User: The target is a superoxide dismutase from Sphingomonadaceae, possibly just one domain: MKVFVQLDARDGASVEEFQTPDSIAEEKLVWKYWSEGTLRDINFQTDRIGVILIFEAGSVAEVRGLVDAFPFVRSGLLKVTGLQQLAPFVGLAALFDPAHFA

The starting antibody Fv is: VH: EVQLVESGGDLVKPGGSLKLSCAASGFYGTYSSMSWVRQTPDKRLEWVATISGGGGSTYYPDTVKGRFTISRDNAKNTLYLQMSSLKSEDTAMYYCTRDLGTFIVKVRAFAYWGQGTSVTVSS VL: NIMMTQSPSSLAVSAGEKVTMNCKSSQSLYDSDTNRNYLAWYQQKPGQSPKLLIYWASSRKSGVPDRFTGSGSGTDFTLTISSVQTEDLAVYYCHQDLEPDDVTFGGGTKLEIK

How does it sit on the target?

Expert: All structures and binding outcomes here are computed, and none are measured. H: and L: mark the binder's heavy and light chains, unprefixed residues are the target's, and numbering is sequential along each chain.

CDR-H3 makes most of the contact. H:Phe103 lies along a helix at Ser23, Glu26 and Glu27, while H:Ile104 reaches hydrophobic Phe18, Val51 and Leu78. H:Leu100, H:Val105, H:Val107, L:Tyr55 and L:Trp56 surround Val15. Gln19 hydrogen-bonds with H:Arg98 and the CDR-H3 backbone, and also touches H:Tyr28 and H:Tyr31 of CDR-H1. L:Ser62 meets Glu16, and L:Asn35 meets Thr46.

User: What does H:D99T do in CDR-H3?

Expert: Predicted affinity falls, so the start remains the running best. The aspartate only grazes Gln19, yet with threonine the complex cannot be placed reliably. Such a faint contact doesn't explain the loss; the aspartate may help shape the loop.

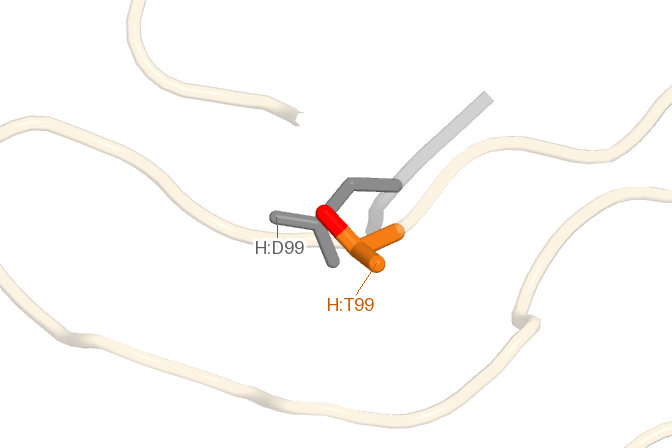
H:D99T, with no target residue near enough to draw; close-ups show old side chains in gray, new ones in orange and target residues in blue. Throughout, dashed lines are the polar contacts of just the one model drawn; the discussion ignores those that don't recur across predictions.

User: What about L:S32W in CDR-L1?

Expert: Predicted binding is essentially unchanged, and the edit is dropped. Serine brushes Thr46, while tryptophan finds no lasting contact, so its large ring apparently goes unused.

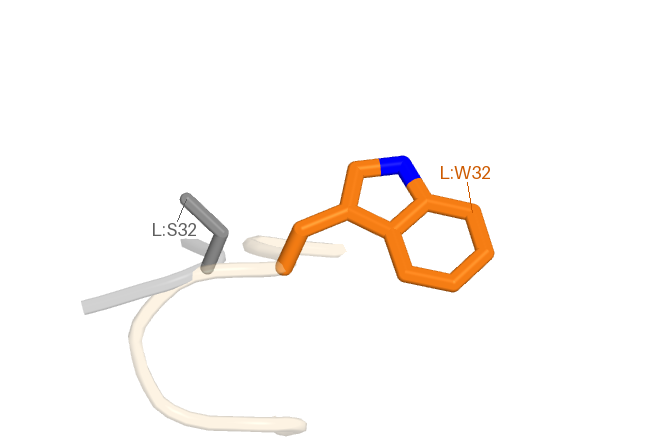
L:S32W, with no target residue within drawing range.

User: How does H:G101H/H:F103E fare in CDR-H3?

Expert: It is predicted to destabilize the complex greatly and is discarded. The glycine's backbone hydrogen-bonds to Gln19, and the phenylalanine rests beside Glu26 and Glu27; the candidate has no dependable placement. Histidine could crowd the loop, and glutamate could repel those acidic residues, but the two effects can't be separated.

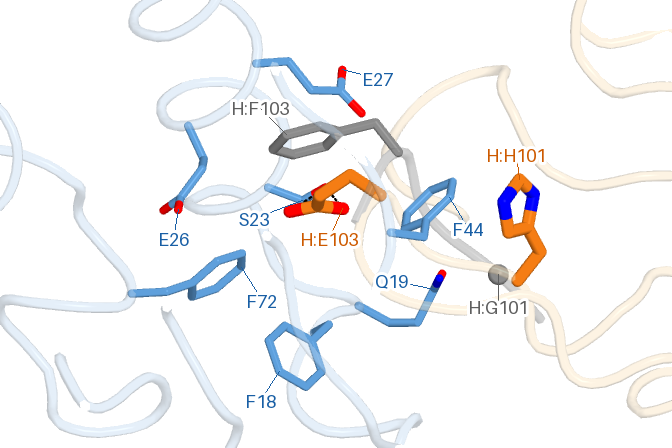
H:G101H/H:F103E near Phe18, Gln19, Ser23, Glu26 and Glu27.

User: And H:L100K/H:I104V, in the same loop?

Expert: Predicted binding is far weaker, so the start stays. Leucine covers Val15 and Glu16, isoleucine sits among Phe18, Val51 and Leu78, and after the edits the binding position is uncertain. Lysine may bring an unwelcome charge beside Val15, or the shorter valine may underfill a hydrophobic patch.

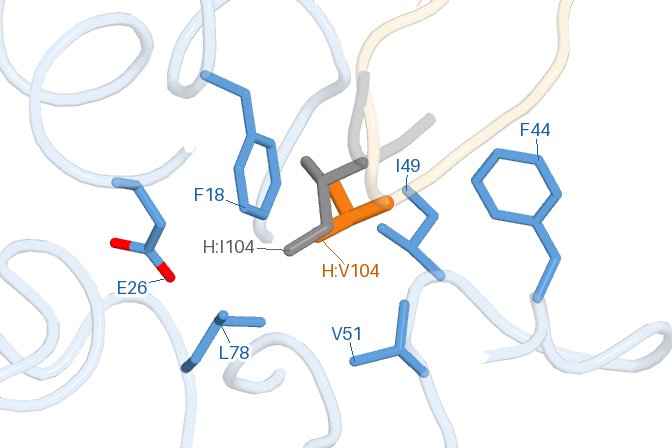
H:I104V with Phe18, Ile49, Val51 and Leu78.

User: What happens with H:Y31L/H:L100M?

Expert: Predicted affinity holds about level, and neither edit is kept. In CDR-H1, position 31 trades Gln19, Ser23 and Ile24 for Glu27. Methionine still covers Val15 and Glu16, as suits another nonpolar side chain, though the backbone bond to Gln19 goes. H:Ile104 gains Ile49 and Gly50, while H:Val107 and L:Tyr55 leave Val15, so gains and losses may cancel.

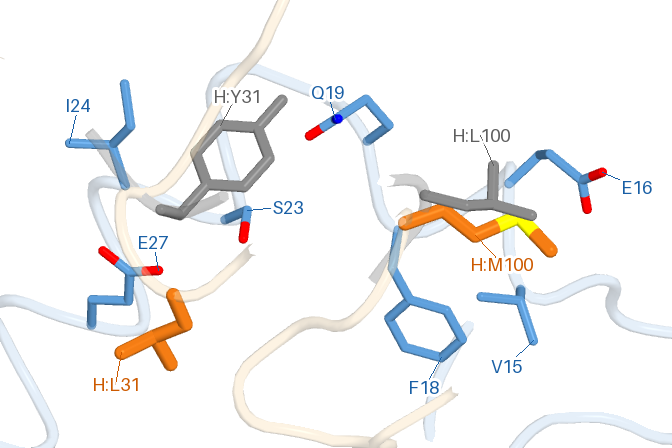
H:Y31L/H:L100M beside Val15, Glu16, Gln19, Ser23, Ile24 and Glu27.

User: How about H:R98T/L:S32M?

Expert: This candidate performs much like the start in silico and is set aside. Threonine loses arginine's hydrogen bond to Gln19, and methionine makes no consistent contact. However, H:Tyr112 now bonds to Gln19, and H:Phe27 touches Gln19 and Thr20, which may compensate.

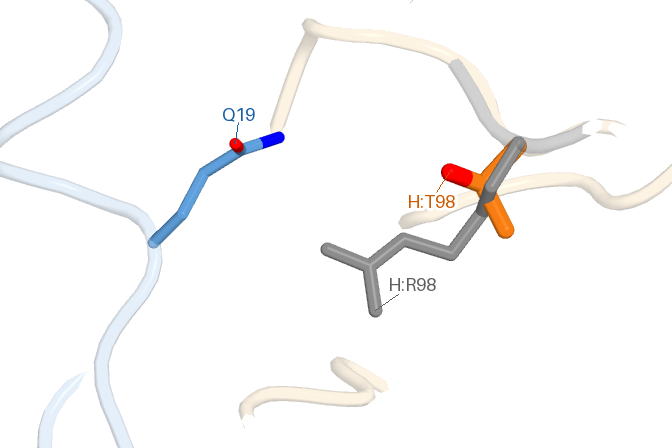
H:R98T next to Gln19.

User: What comes of L:S32A/L:S62T?

Expert: There is no clear change in predicted affinity, so the start stands. Alanine gives up the faint Thr46 contact. In CDR-L2, threonine keeps the backbone bond to Glu16 and adds a side-chain hydrogen bond, while H:Thr102 picks up Gln19. The extra bond may count for little because it competes with water.

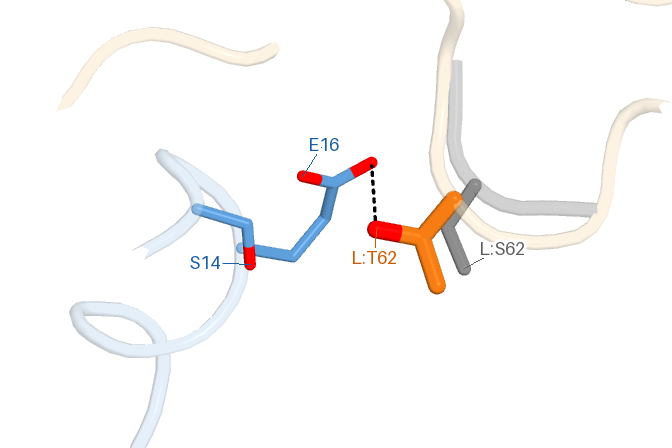
L:S62T with Ser14 and Glu16.

User: What does H:F103W/L:T34N do?

Expert: Predicted affinity rises, and this candidate becomes the running best. Where phenylalanine lies along Ser23, Glu26 and Glu27, tryptophan keeps Glu26 and reaches Val30 and Val51. In CDR-L1, asparagine skims Thr46 just as threonine does. H:Leu100 loses its backbone bond to Gln19. The larger ring burying hydrophobic surface is a plausible explanation, although neither edit is tested alone.

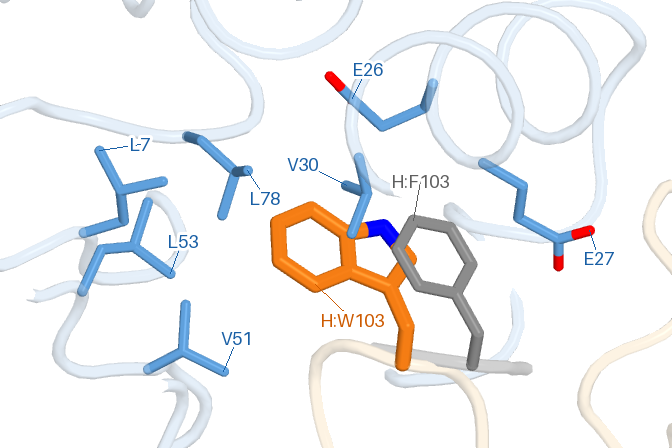
H:F103W among Leu7, Glu26, Glu27, Val30, Val51, Leu53 and Leu78.

User: From there, what about H:G29S in CDR-H1?

Expert: Predicted binding stays about the same, and the running best keeps its glycine. That residue lightly touches Ser23, Ile24 and Glu27, whereas serine hydrogen-bonds to Glu27. A hydroxyl suits a carboxylate, but this bond alone brings no evident benefit.

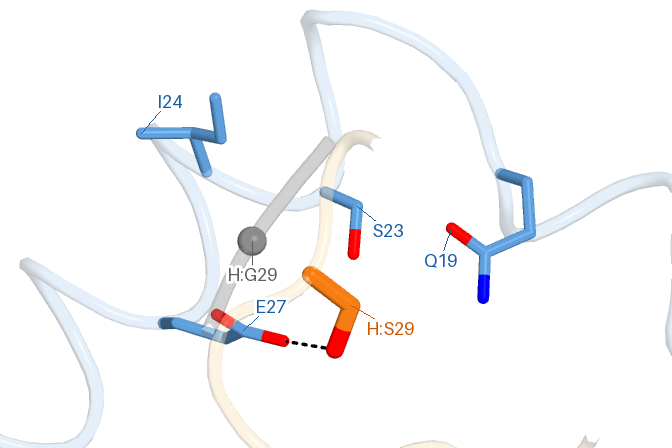
H:G29S near Gln19, Ser23, Ile24 and Glu27.

User: And H:G29L/L:S62T?

Expert: It underperforms the running best in silico and is rejected. Leucine makes no stable contact, and neighboring H:Tyr28 loses Gln19, Thr20 and Pro21. Threonine again adds a bond to Glu16, and H:Leu100 and H:Tyr112 gain bonds to Gln19. Since L:S62T was tolerated in an earlier pair, the likelier cause is bulky leucine disturbing CDR-H1.

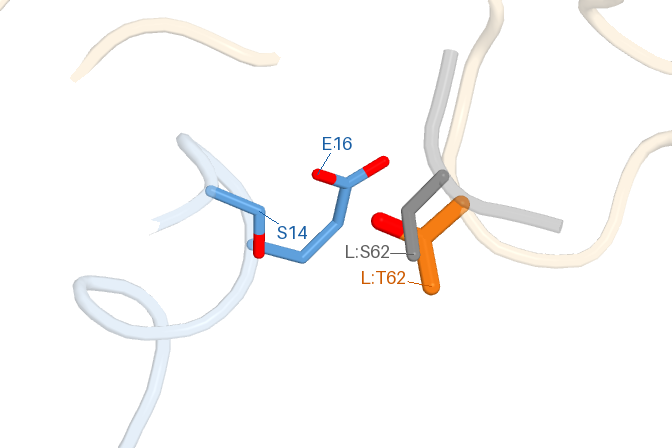
L:S62T alongside Ser14 and Glu16.

User: How does H:G29S/H:K106Q compare?

Expert: It is predicted to stabilize the complex, and both edits join the running best. Serine bonds to Glu27 as before. In CDR-H3, glutamine lies against Phe44, as lysine does. H:Trp103 gains Leu53 and Phe70, and H:Leu100 recovers its backbone bond to Gln19. Serine alone made little difference, which points to H:K106Q, at least in serine's company. A neutral side chain may let the loop settle further into hydrophobic surroundings.

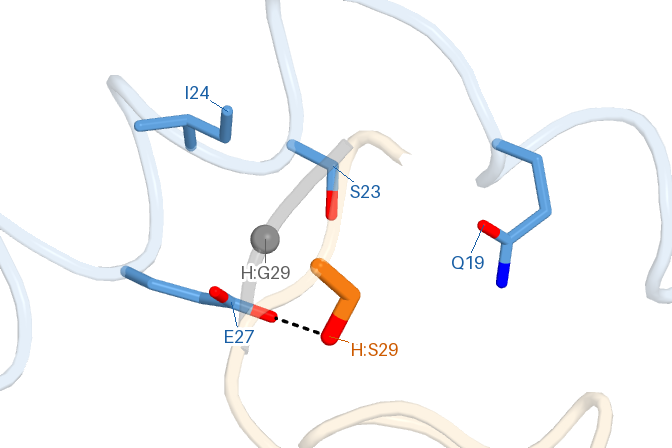
H:G29S with Gln19, Ser23, Ile24 and Glu27.

User: What is the effect of H:Y31F?

Expert: Predicted binding is stronger, making this the new running best. Tyrosine at this stage rests against Glu27, and phenylalanine does too, while H:Tyr28 loses Ile24. These contacts don't explain the gain. Only a hydroxyl is removed, so perhaps it was costly to shield from water there.

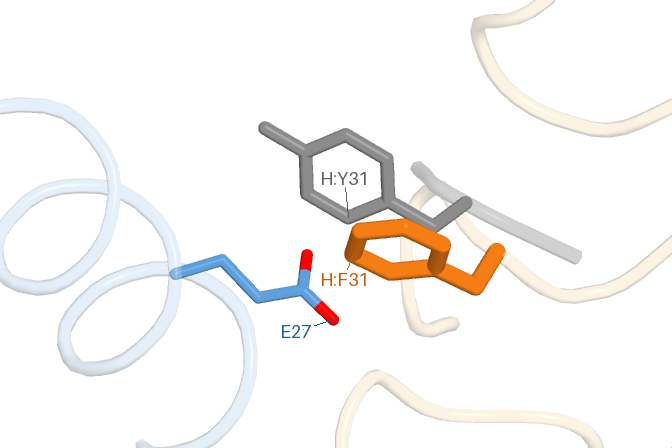
H:Y31F beside Glu27.

User: What about H:F27I/L:Y55M?

Expert: Predicted affinity hardly moves, and the pair is left out. Position 27 in CDR-H1 has no regular target contact with either side chain. At framework position L:55, methionine touches Val15 just as tyrosine does, suggesting that this contact needs no aromatic ring.

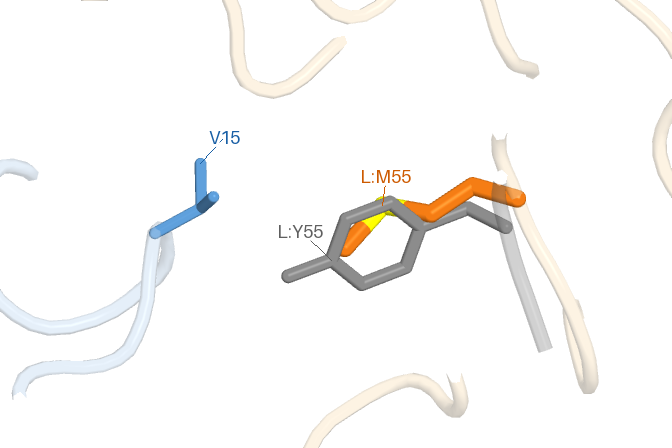
L:Y55M next to Val15.

User: And H:F27M/L:Y55R at those positions?

Expert: The candidate ties with the running best in silico and is not carried forward. Methionine also stays clear of the target. Arginine keeps the Val15 contact and forms a salt bridge with Glu16, and L:Trp56 regains Val15. L:Ser62 loses its backbone bond to Glu16, however, so one polar interaction may simply replace another.

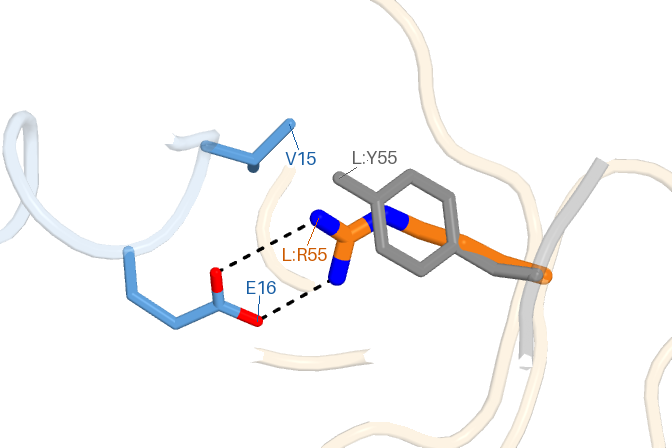
L:Y55R with Val15 and Glu16.

User: What does H:S29K/H:I104R give?

Expert: Predicted affinity is much lower, and the running best stays. Serine bonds to Glu27, and isoleucine nestles among Phe18, Ile49, Gly50, Val51 and Leu78; the candidate yields no trustworthy arrangement. Burying arginine's charge in that nonpolar patch would probably be expensive, though lysine at position 29 could contribute too.

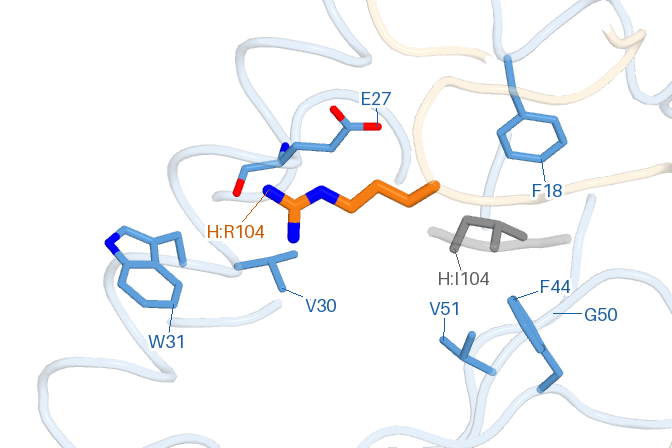
H:I104R laid onto the earlier design's pose, near Phe18, Val30, Trp31, Phe44, Gly50 and Val51.

User: How does H:Y28D/H:F31H fare in CDR-H1?

Expert: Predicted affinity drops sharply, and both edits are discarded. Tyrosine grazes Gln19 and Ile24, aspartate only Ile24. Histidine stays against Glu27 and even hydrogen-bonds to it. Yet H:Trp103 loses Leu53 and Phe70, and H:Leu100 loses side-chain contact with Gln19, although H:Thr102 gains Phe18 and Gln19. Either edit might unseat CDR-H3, and aspartate also adds negative charge near an acidic helix.

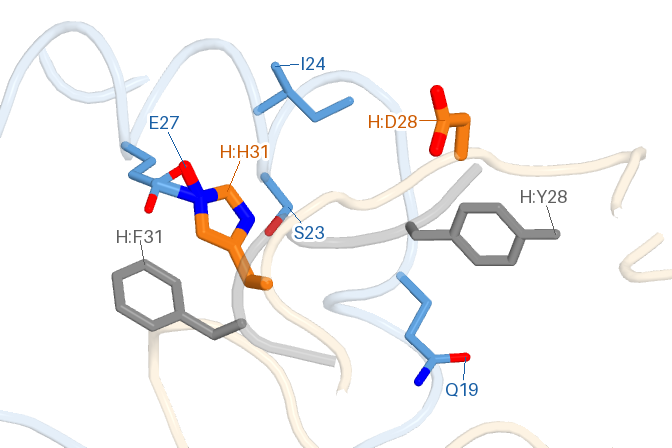
H:Y28D/H:F31H near Gln19, Ser23, Ile24 and Glu27.

User: Which design is best overall?

Expert: It carries H:G29S/H:Y31F/H:F103W/H:K106Q/L:T34N. Its predicted affinity is far higher than the start's, and its interface is modelled with confidence.

The final sequence is: VH: EVQLVESGGDLVKPGGSLKLSCAASGFYSTFSSMSWVRQTPDKRLEWVATISGGGGSTYYPDTVKGRFTISRDNAKNTLYLQMSSLKSEDTAMYYCTRDLGTWIVQVRAFAYWGQGTSVTVSS VL: NIMMTQSPSSLAVSAGEKVTMNCKSSQSLYDSDNNRNYLAWYQQKPGQSPKLLIYWASSRKSGVPDRFTGSGSGTDFTLTISSVQTEDLAVYYCHQDLEPDDVTFGGGTKLEIK

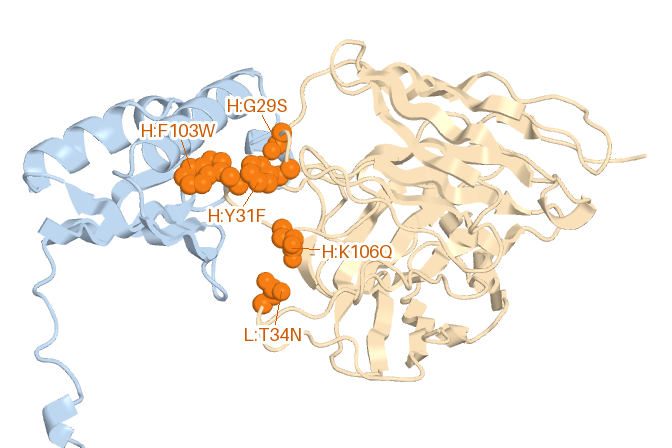
The whole final complex, with the target pale blue, the binder pale orange and side chains that differ from the start as orange spheres.

User: What does this target want from a binder?

Expert: The predictions favor a largely hydrophobic CDR-H3. H:Trp103 supplies a large ring that reaches past Glu26 and Glu27 to Leu7, Val30, Ile42, Val51, Leu53 and Phe70. H:Ile104 fills the patch around Phe18, Val51 and Leu78, and neutral H:Gln106 suits Phe44. Nonpolar H:Leu100, H:Val105 and H:Val107 cover Val15, with methionine tolerated at 100.

In CDR-H1, they favor a small residue at 29 and phenylalanine over tyrosine at 31. Polar partners complete the final interface: H:Ser29 and H:Thr30 for Glu27, H:Ser32 and H:Arg98 for Gln19, L:Lys61 and L:Ser62 for Glu16, and L:Asn35 for Thr46. Added hydrogen bonds or salt bridges don't by themselves ensure stronger predicted binding, and the substitutions at H:27, L:32 and L:55 make little difference.

The predictions favor keeping H:Asp99 and probably H:Gly101. They also suggest avoiding bulk at H:29, new charges at H:100, H:103 and H:104, and aspartate at H:28 together with histidine at H:31. Apart from H:Asp99, these cautions rest on paired edits, so the blame on any one position remains an inference.